# A minibinder against a helical face of an Rv2525c-like domain

The binder covers the exposed side of a helix, along with parts of the neighboring loops, on a bacterial Rv2525c-like glycoside hydrolase-like domain-containing protein. Leucine, isoleucine and tyrosine side chains form a nonpolar strip along this helix, with arginines beside it. All structures and changes in binding described here are computed predictions, not measurements.

Target sequence: MPNGFDTVQNCAANANAIRNAQYDFVARYLSIDLYDDPPHPKVIGRDEANAIWNAGLKLVLVYEDAPSSCDYFSALRGYIDGLRAATQAGDLGARNGGLYFTVDYDAPAADIDGCITSYFHGVASGVAAAGNGNRRYGIGVYGSGSTCRAMQQAGLVQYTWLANSAGWSGYDPSRPWSIVQQAQTTISLDCGTMHVDPDTASANFGAFVPPAAG

Starting binder, 63 residues: MTKEEKKEKAIKLLELLLKGNEESKKKFIEEIIKADIEEIDVVREVFKDYGIKSGLEELLKFV

In silico complex, binder last:
Amino acid sequence: MPNGFDTVQNCAANANAIRNAQYDFVARYLSIDLYDDPPHPKVIGRDEANAIWNAGLKLVLVYEDAPSSCDYFSALRGYIDGLRAATQAGDLGARNGGLYFTVDYDAPAADIDGCITSYFHGVASGVAAAGNGNRRYGIGVYGSGSTCRAMQQAGLVQYTWLANSAGWSGYDPSRPWSIVQQAQTTISLDCGTMHVDPDTASANFGAFVPPAAG
Amino acid sequence: MTKEEKKEKAIKLLELLLKGNEESKKKFIEEIIKADIEEIDVVREVFKDYGIKSGLEELLKFV
Repeated sequence: MPNGFDTVQNCAANANAIRNAQYDFVARYLSIDLYDDPPHPKVIGRDEANAIWNAGLKLVLVYEDAPSSCDYFSALRGYIDGLRAATQAGDLGARNGGLYFTVDYDAPAADIDGCITSYFHGVASGVAAAGNGNRRYGIGVYGSGSTCRAMQQAGLVQYTWLANSAGWSGYDPSRPWSIVQQAQTTISLDCGTMHVDPDTASANFGAFVPPAAG
Repeated sequence: MTKEEKKEKAIKLLELLLKGNEESKKKFIEEIIKADIEEIDVVREVFKDYGIKSGLEELLKFV
């Protein structure tokens, strides 16, 4: 099973040490915060993506702005988030993978069926808009087990990423998810330590490999 | 930006969306991709008000 982690820390300087520690992938953020001046450090740029790929790591991309209540989620928000995520992924040179979108709370059924469903319809439209009507990326969801299952069952996502929140609805890491998040920890590398959320993944979890030479 | 400036920008975005030709679609995308969360909240408010007043069901589903 592929083994990796998600982190807010830039991986460019550590990428070789991460691979030497036998990790298969890292997950990094896409966000509106790319457009800050200067860009927020959590957001991945092209130099970091290239360092990750040059080290032999796969890259998972996850979009996150402020997704912690139903008020955030709407078809308009999904369209904008999908458009940004696909545009930023394209600017990295990322091809042939999926983009994860976050539902960062224990969403009740009413929110899942309402605002969150509307949001993921919007995400599909936004990703397509970034590709001139051609959806060039798969779509995934990070969240509760209930959110992930509902979005997958509706055909709105192809990838599921179970949040490490044992009290959230539908939490069952023994089920087949694309990615299962583990408890936060500090890992030791040849070059120092990193704060990470460990992850395990299935064979097909939408990760990006190095793009063709271009 | 003030709330009034955000509303003025949101109205211009609505006009681009309603016009719907290829040039207007490109301009809409160029502008909306940079909008922050608070700007998007104002866009949603303006679009919803217009959708209600004009009876535009597809616009109301979008917001």

At the start, Ile29, Ile32 and Ile33 on the binder's second helix cover target Ile80, Leu83, Arg84 and Thr87. Its third helix lies against target Leu76, Arg77 and Ile80, and its fourth reaches target Ala75, Leu76 and Tyr79. Each round mutates the reference, meaning the best design so far, and is judged against it.

## Round 1: I33Y

Predicted binding with I33Y worsens sharply. Binder Ile33 rests against target Leu83, Arg84 and Thr87, and its backbone hydrogen-bonds to Arg84. With tyrosine there is no reliable model of the complex, so we can only infer that the long, polar-tipped ring fits this surface poorly.

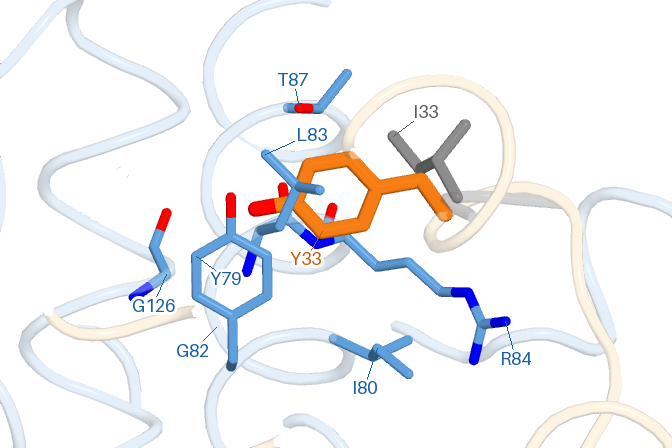
I33Y laid onto the reference pose near target Leu83, Arg84 and Thr87, with the old side chain gray, the new one orange and target residues blue. These views use one predicted model apiece and draw its polar contacts as dashes; the text goes by what most predictions agree on, which may be fewer bonds.

## Round 2: F62Y

Taken on its own, F62Y appears to strongly disfavor binding in the model. Phe62, on the binder's fourth helix, sits against target Ala75, Leu76 and Tyr79, with a main-chain hydrogen bond to Leu76. Tyrosine adds only a hydroxyl, yet the binder can no longer be placed with confidence. Perhaps that hydroxyl finds neither room nor a partner.

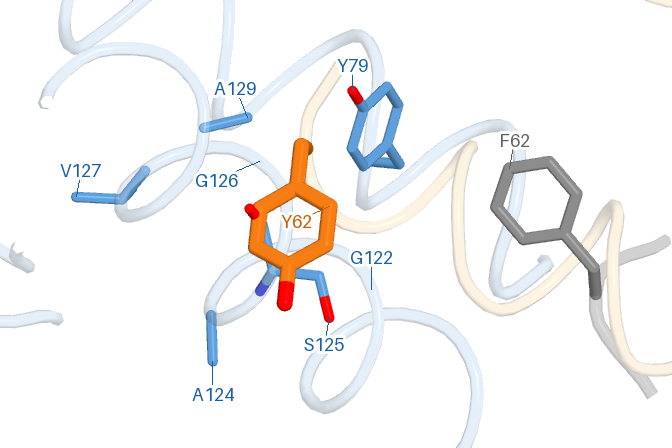
F62Y superimposed on the reference pose, with target Tyr79, Ser125, Gly126 and Ala129.

## Round 3: A35K

The binder with A35K is predicted to underperform the reference by a wide margin. Ala35, in the loop between the binder's second and third helices, hydrogen-bonds through its backbone to target Arg84. The lysine variant yields no dependable pose. A positive charge so near that arginine is a plausible cause.

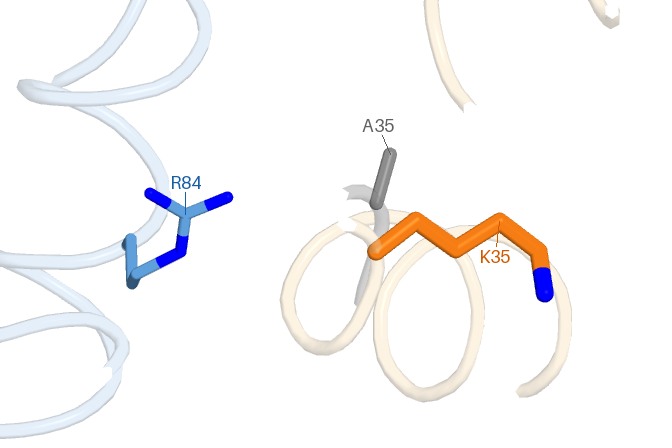
A35K beside target Arg84.

## Round 4: I33N and F62Q

After I33N and F62Q, the binder is expected to hold the target far more loosely than the reference does. Polar amides replace both the isoleucine on target Leu83 and Thr87 and the ring on target Leu76 and Tyr79, and no trustworthy complex emerges. Amides are costly to bury against nonpolar surface, although we cannot apportion the loss between them.

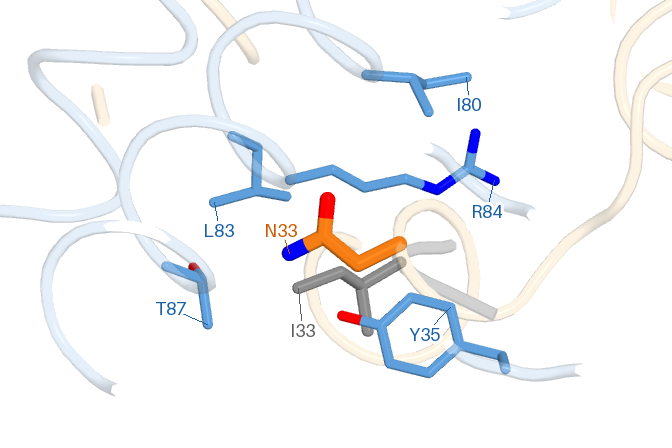
I33N laid onto the reference pose, with target Leu83, Arg84 and Thr87.

## Round 5: A35L

If A35L is introduced, the predicted verdict is a large improvement. Binder Leu35 keeps alanine's backbone hydrogen bond to target Arg84 and adds no steady contact, so the contacts do not explain the gain. Leucine may steady the loop or shelter that bond, without lysine's charge. A35L is carried forward into the new reference.

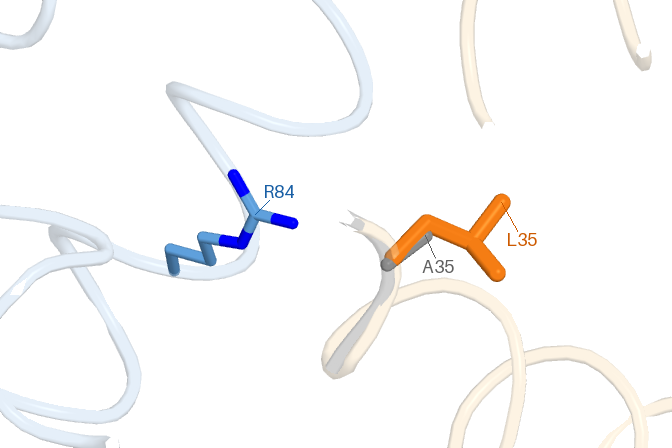
A35L next to target Arg84.

## Round 6: I37D and V63A

The binder bearing I37D and V63A is modelled as sticking much worse than the reference. Ile37, on the binder's third helix, only grazes target Ala66 and Arg77, while its terminal Val63 brushes target Ser74, Ala75 and Leu76. The new Asp37 forms a salt bridge with Arg77, but Ala63 lies elsewhere, against target Ser125 and hydrogen-bonded to the Gly133 backbone.

Binder Phe62 loses its packing and hydrogen bond with target Leu76, which now meets binder Leu59, and binder Leu56 settles on target Ala75 and His121. The binder's C-terminal end seems to have shifted, and either mutation could be responsible.

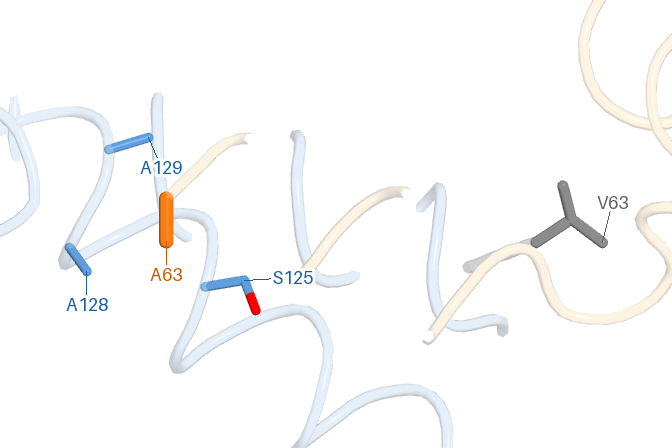
V63A with the old binder laid onto the new pose, near target Ser125, Ala128 and Ala129.

## Round 7: V63F

Computed binding with V63F falls steeply. The binder's terminal valine makes only glancing contact around target Ala75 and Leu76, and phenylalanine leaves the pose uncertain. The larger side chain may crowd the place where binder Phe62 docks.

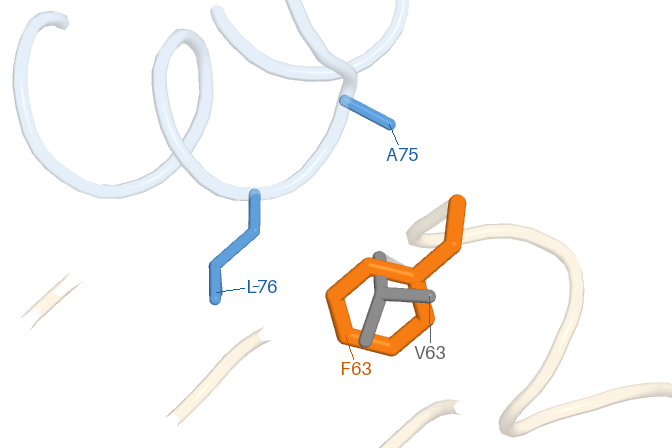
V63F alongside target Ala75 and Leu76.

## Round 8: I40Q

By itself, I40Q appears to weigh heavily against predicted binding. Ile40, on the binder's third helix, nestles among target Leu76, Arg77 and Ile80. Glutamine gives no convincing arrangement of the two chains, probably because it brings a flexible polar group where a branched hydrocarbon covers nonpolar surface.

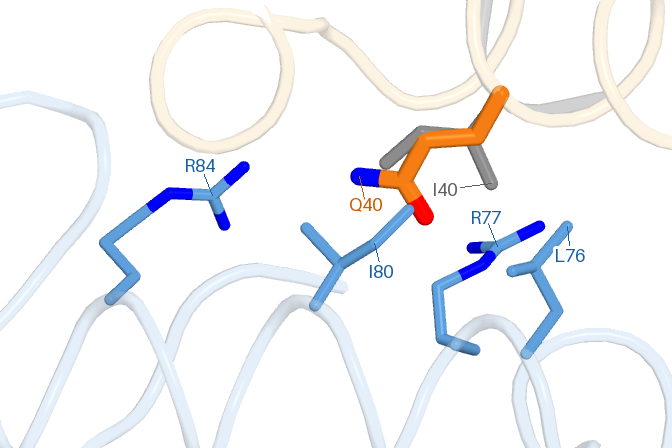
I40Q among target Leu76, Arg77, Ile80 and Arg84.

## Round 9: F62H

The binder with F62H falls far short of the reference in predicted binding. Binder Phe62 leans on target Leu76 and Tyr79 and shares a main-chain hydrogen bond with Leu76, whereas the histidine variant cannot be reliably positioned. A flat ring alone seems insufficient, since histidine's is smaller and more polar.

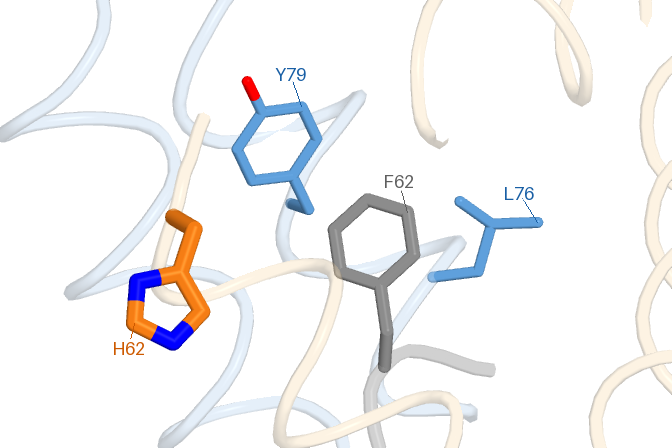
F62H overlaid on the reference pose, with target Leu76 and Tyr79.

## Round 10: I37A

After I37A, the binder is predicted to grip the target more tightly than the reference does. Binder Ile37 skims target Ala66 and Arg77, and alanine keeps only a faint touch on Arg77. No new contact accounts for the gain. Alanine favors helices and exposes less nonpolar surface, either of which may help at the rim of an interface. The reference now carries A35L and I37A.

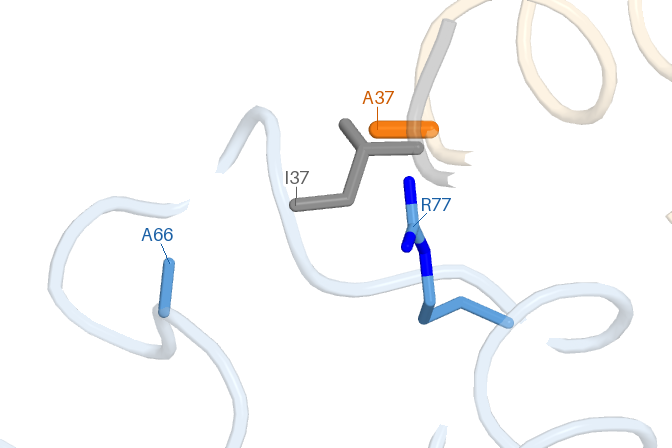
I37A near target Ala66 and Arg77.

## Round 11: D36S and L56N

With D36S and L56N introduced, the computed verdict is improvement. Both lie in binder loops. Asp36 lightly touches the target's Ile32, while Leu56 and both replacements have no persistent target contact.

The changes appear elsewhere. Binder Arg44 moves from target Ser74 onto Leu76 and hydrogen-bonds to the backbone of target Asp71. Binder Phe62 gains contact with target Ala75, and binder Ile40 loses contact with target Leu76. The benefit is presumably indirect, and neither mutation can be credited alone. Both join the reference.

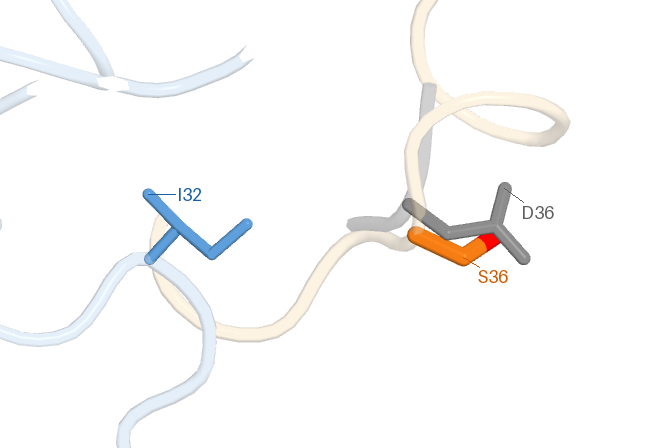
D36S beside the target's Ile32.

## Round 12: F62I

The binder bearing F62I is expected to stick far less well than the reference. Binder Ile62 keeps the main-chain hydrogen bond with target Leu76 but loses the ring's packing against Ala75, Leu76 and Tyr79. Binder Ile33 also leaves target Thr87, and binder Arg44 loses its bond to target Asp71. A short, β-branched side chain apparently cannot span the site that the ring covers.

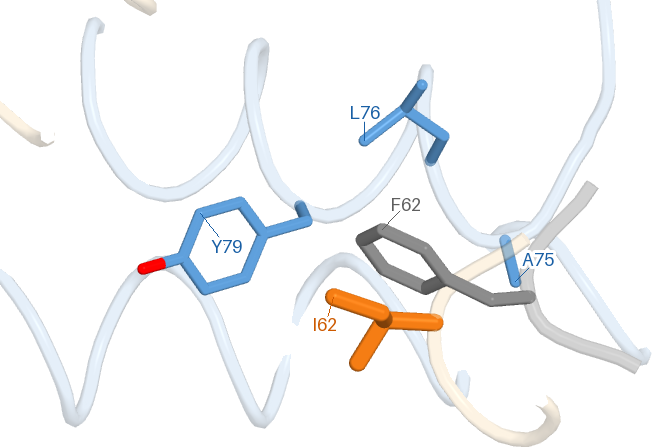
F62I with target Ala75, Leu76 and Tyr79.

## Round 13: F62L

Modelled binding with F62L worsens greatly. Leucine preserves the main-chain hydrogen bond and the packing against target Leu76 and Tyr79, but misses Ala75. Binder Arg44 trades its bond to target Asp71 for contact with Ser74, and binder Asp41 gains a salt bridge to target Arg77. Together with the other replacements, this suggests that position 62 needs a side chain both broad and wholly nonpolar.

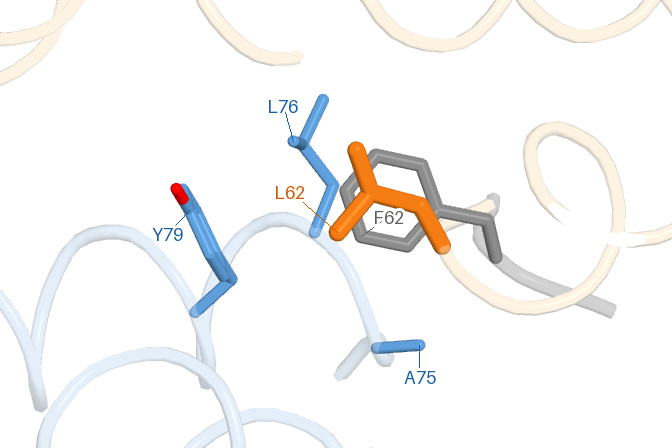
F62L with target Ala75, Leu76 and Tyr79.

## Round 14: L35K and I40T

Taken together, L35K and I40T appear to disfavor binding in the prediction. Binder Lys35 retains the backbone hydrogen bond to target Arg84, and binder Thr40 meets target Arg77 and Ile80 as isoleucine does, so the contacts leave the loss unexplained. Repulsion from Arg84 would agree with round 3 and unfavorable polarity beside Ile80 with round 8, but the two cannot be separated here.

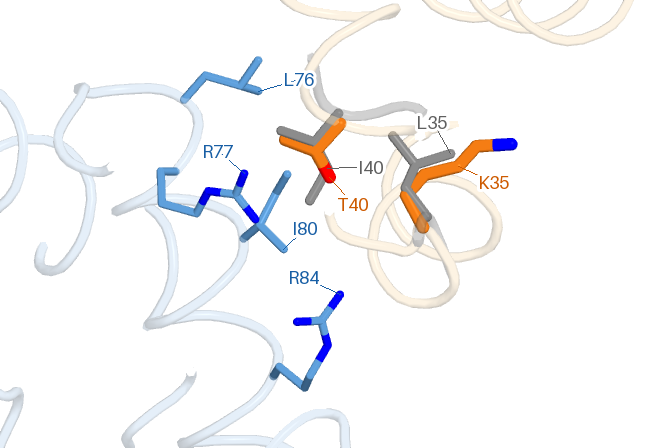
L35K and I40T with target Leu76, Arg77, Ile80 and Arg84.

## Round 15: I33K

The binder with I33K is predicted to underperform the reference. Binder Ile33 now touches target Leu34 as well as Leu83, Arg84 and Thr87. Lysine keeps only the packing against Leu83 and the backbone hydrogen bond to Arg84, and binder Val43 loses contact with target Leu76. A flexible, positively charged chain probably fills this patch less well and sits uneasily beside the arginine.

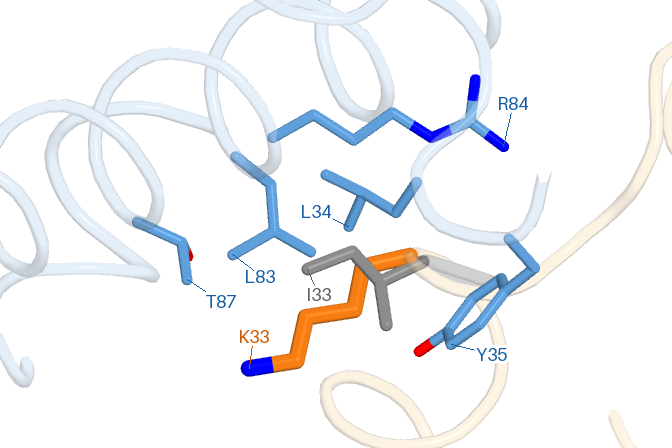
I33K among target Leu34, Leu83, Arg84 and Thr87.

## Round 16: I33Q and F62L

After I33Q and F62L, the binder's computed hold is much looser than the reference's. Binder Gln33 loses target Leu34 but keeps isoleucine's other contacts and adds a hydrogen bond to target Thr87. Binder Leu62 again misses target Ala75, and binder Arg44 again loses its bond to target Asp71. Since F62L alone brings a large predicted loss, we can say only that glutamine does not rescue it.

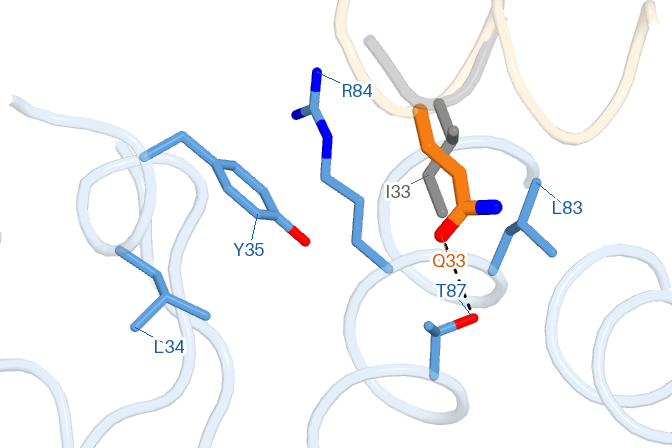
I33Q among target Leu34, Leu83, Arg84 and Thr87.

## The best design and what the target favors

The best design is the reference from round 11, carrying A35L, D36S, I37A and L56N. It is predicted to bind far better than the start, and its interface is modelled with confidence.

Final sequence: MTKEEKKEKAIKLLELLLKGNEESKKKFIEEIIKLSAEEIDVVREVFKDYGIKSGNEELLKFV

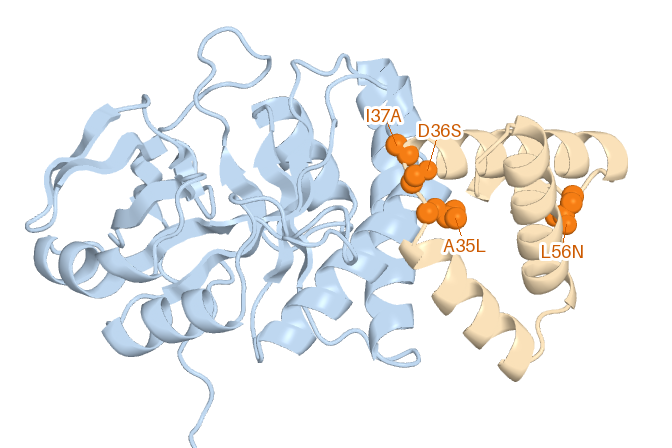
The final complex, with the target pale blue, the binder pale orange and the side chains that differ from the start as orange spheres.

The predictions favor a binder that covers target Leu76, Tyr79, Ile80 and Leu83 with closely fitted nonpolar side chains. Among the positions tested, binder Phe62, Ile33 and Ile40 carry the interface. Position 62 does best with phenylalanine, as tyrosine, histidine, isoleucine and leucine each bring a large predicted loss. Positions 33 and 40 favor isoleucine over the more polar alternatives tried. Binder Phe28, Ile29, Ile32, Lys34, Val43 and Arg44 also contact the target, but their preferences are untested.

Around this core, the predictions favor leucine at binder position 35, alanine at 37, and Ser36 together with Asn56, none of which adds a direct contact of its own. They argue against lysine near target Arg84, a bulky ring at binder position 63, and giving up nonpolar packing even when a salt bridge or hydrogen bond is gained.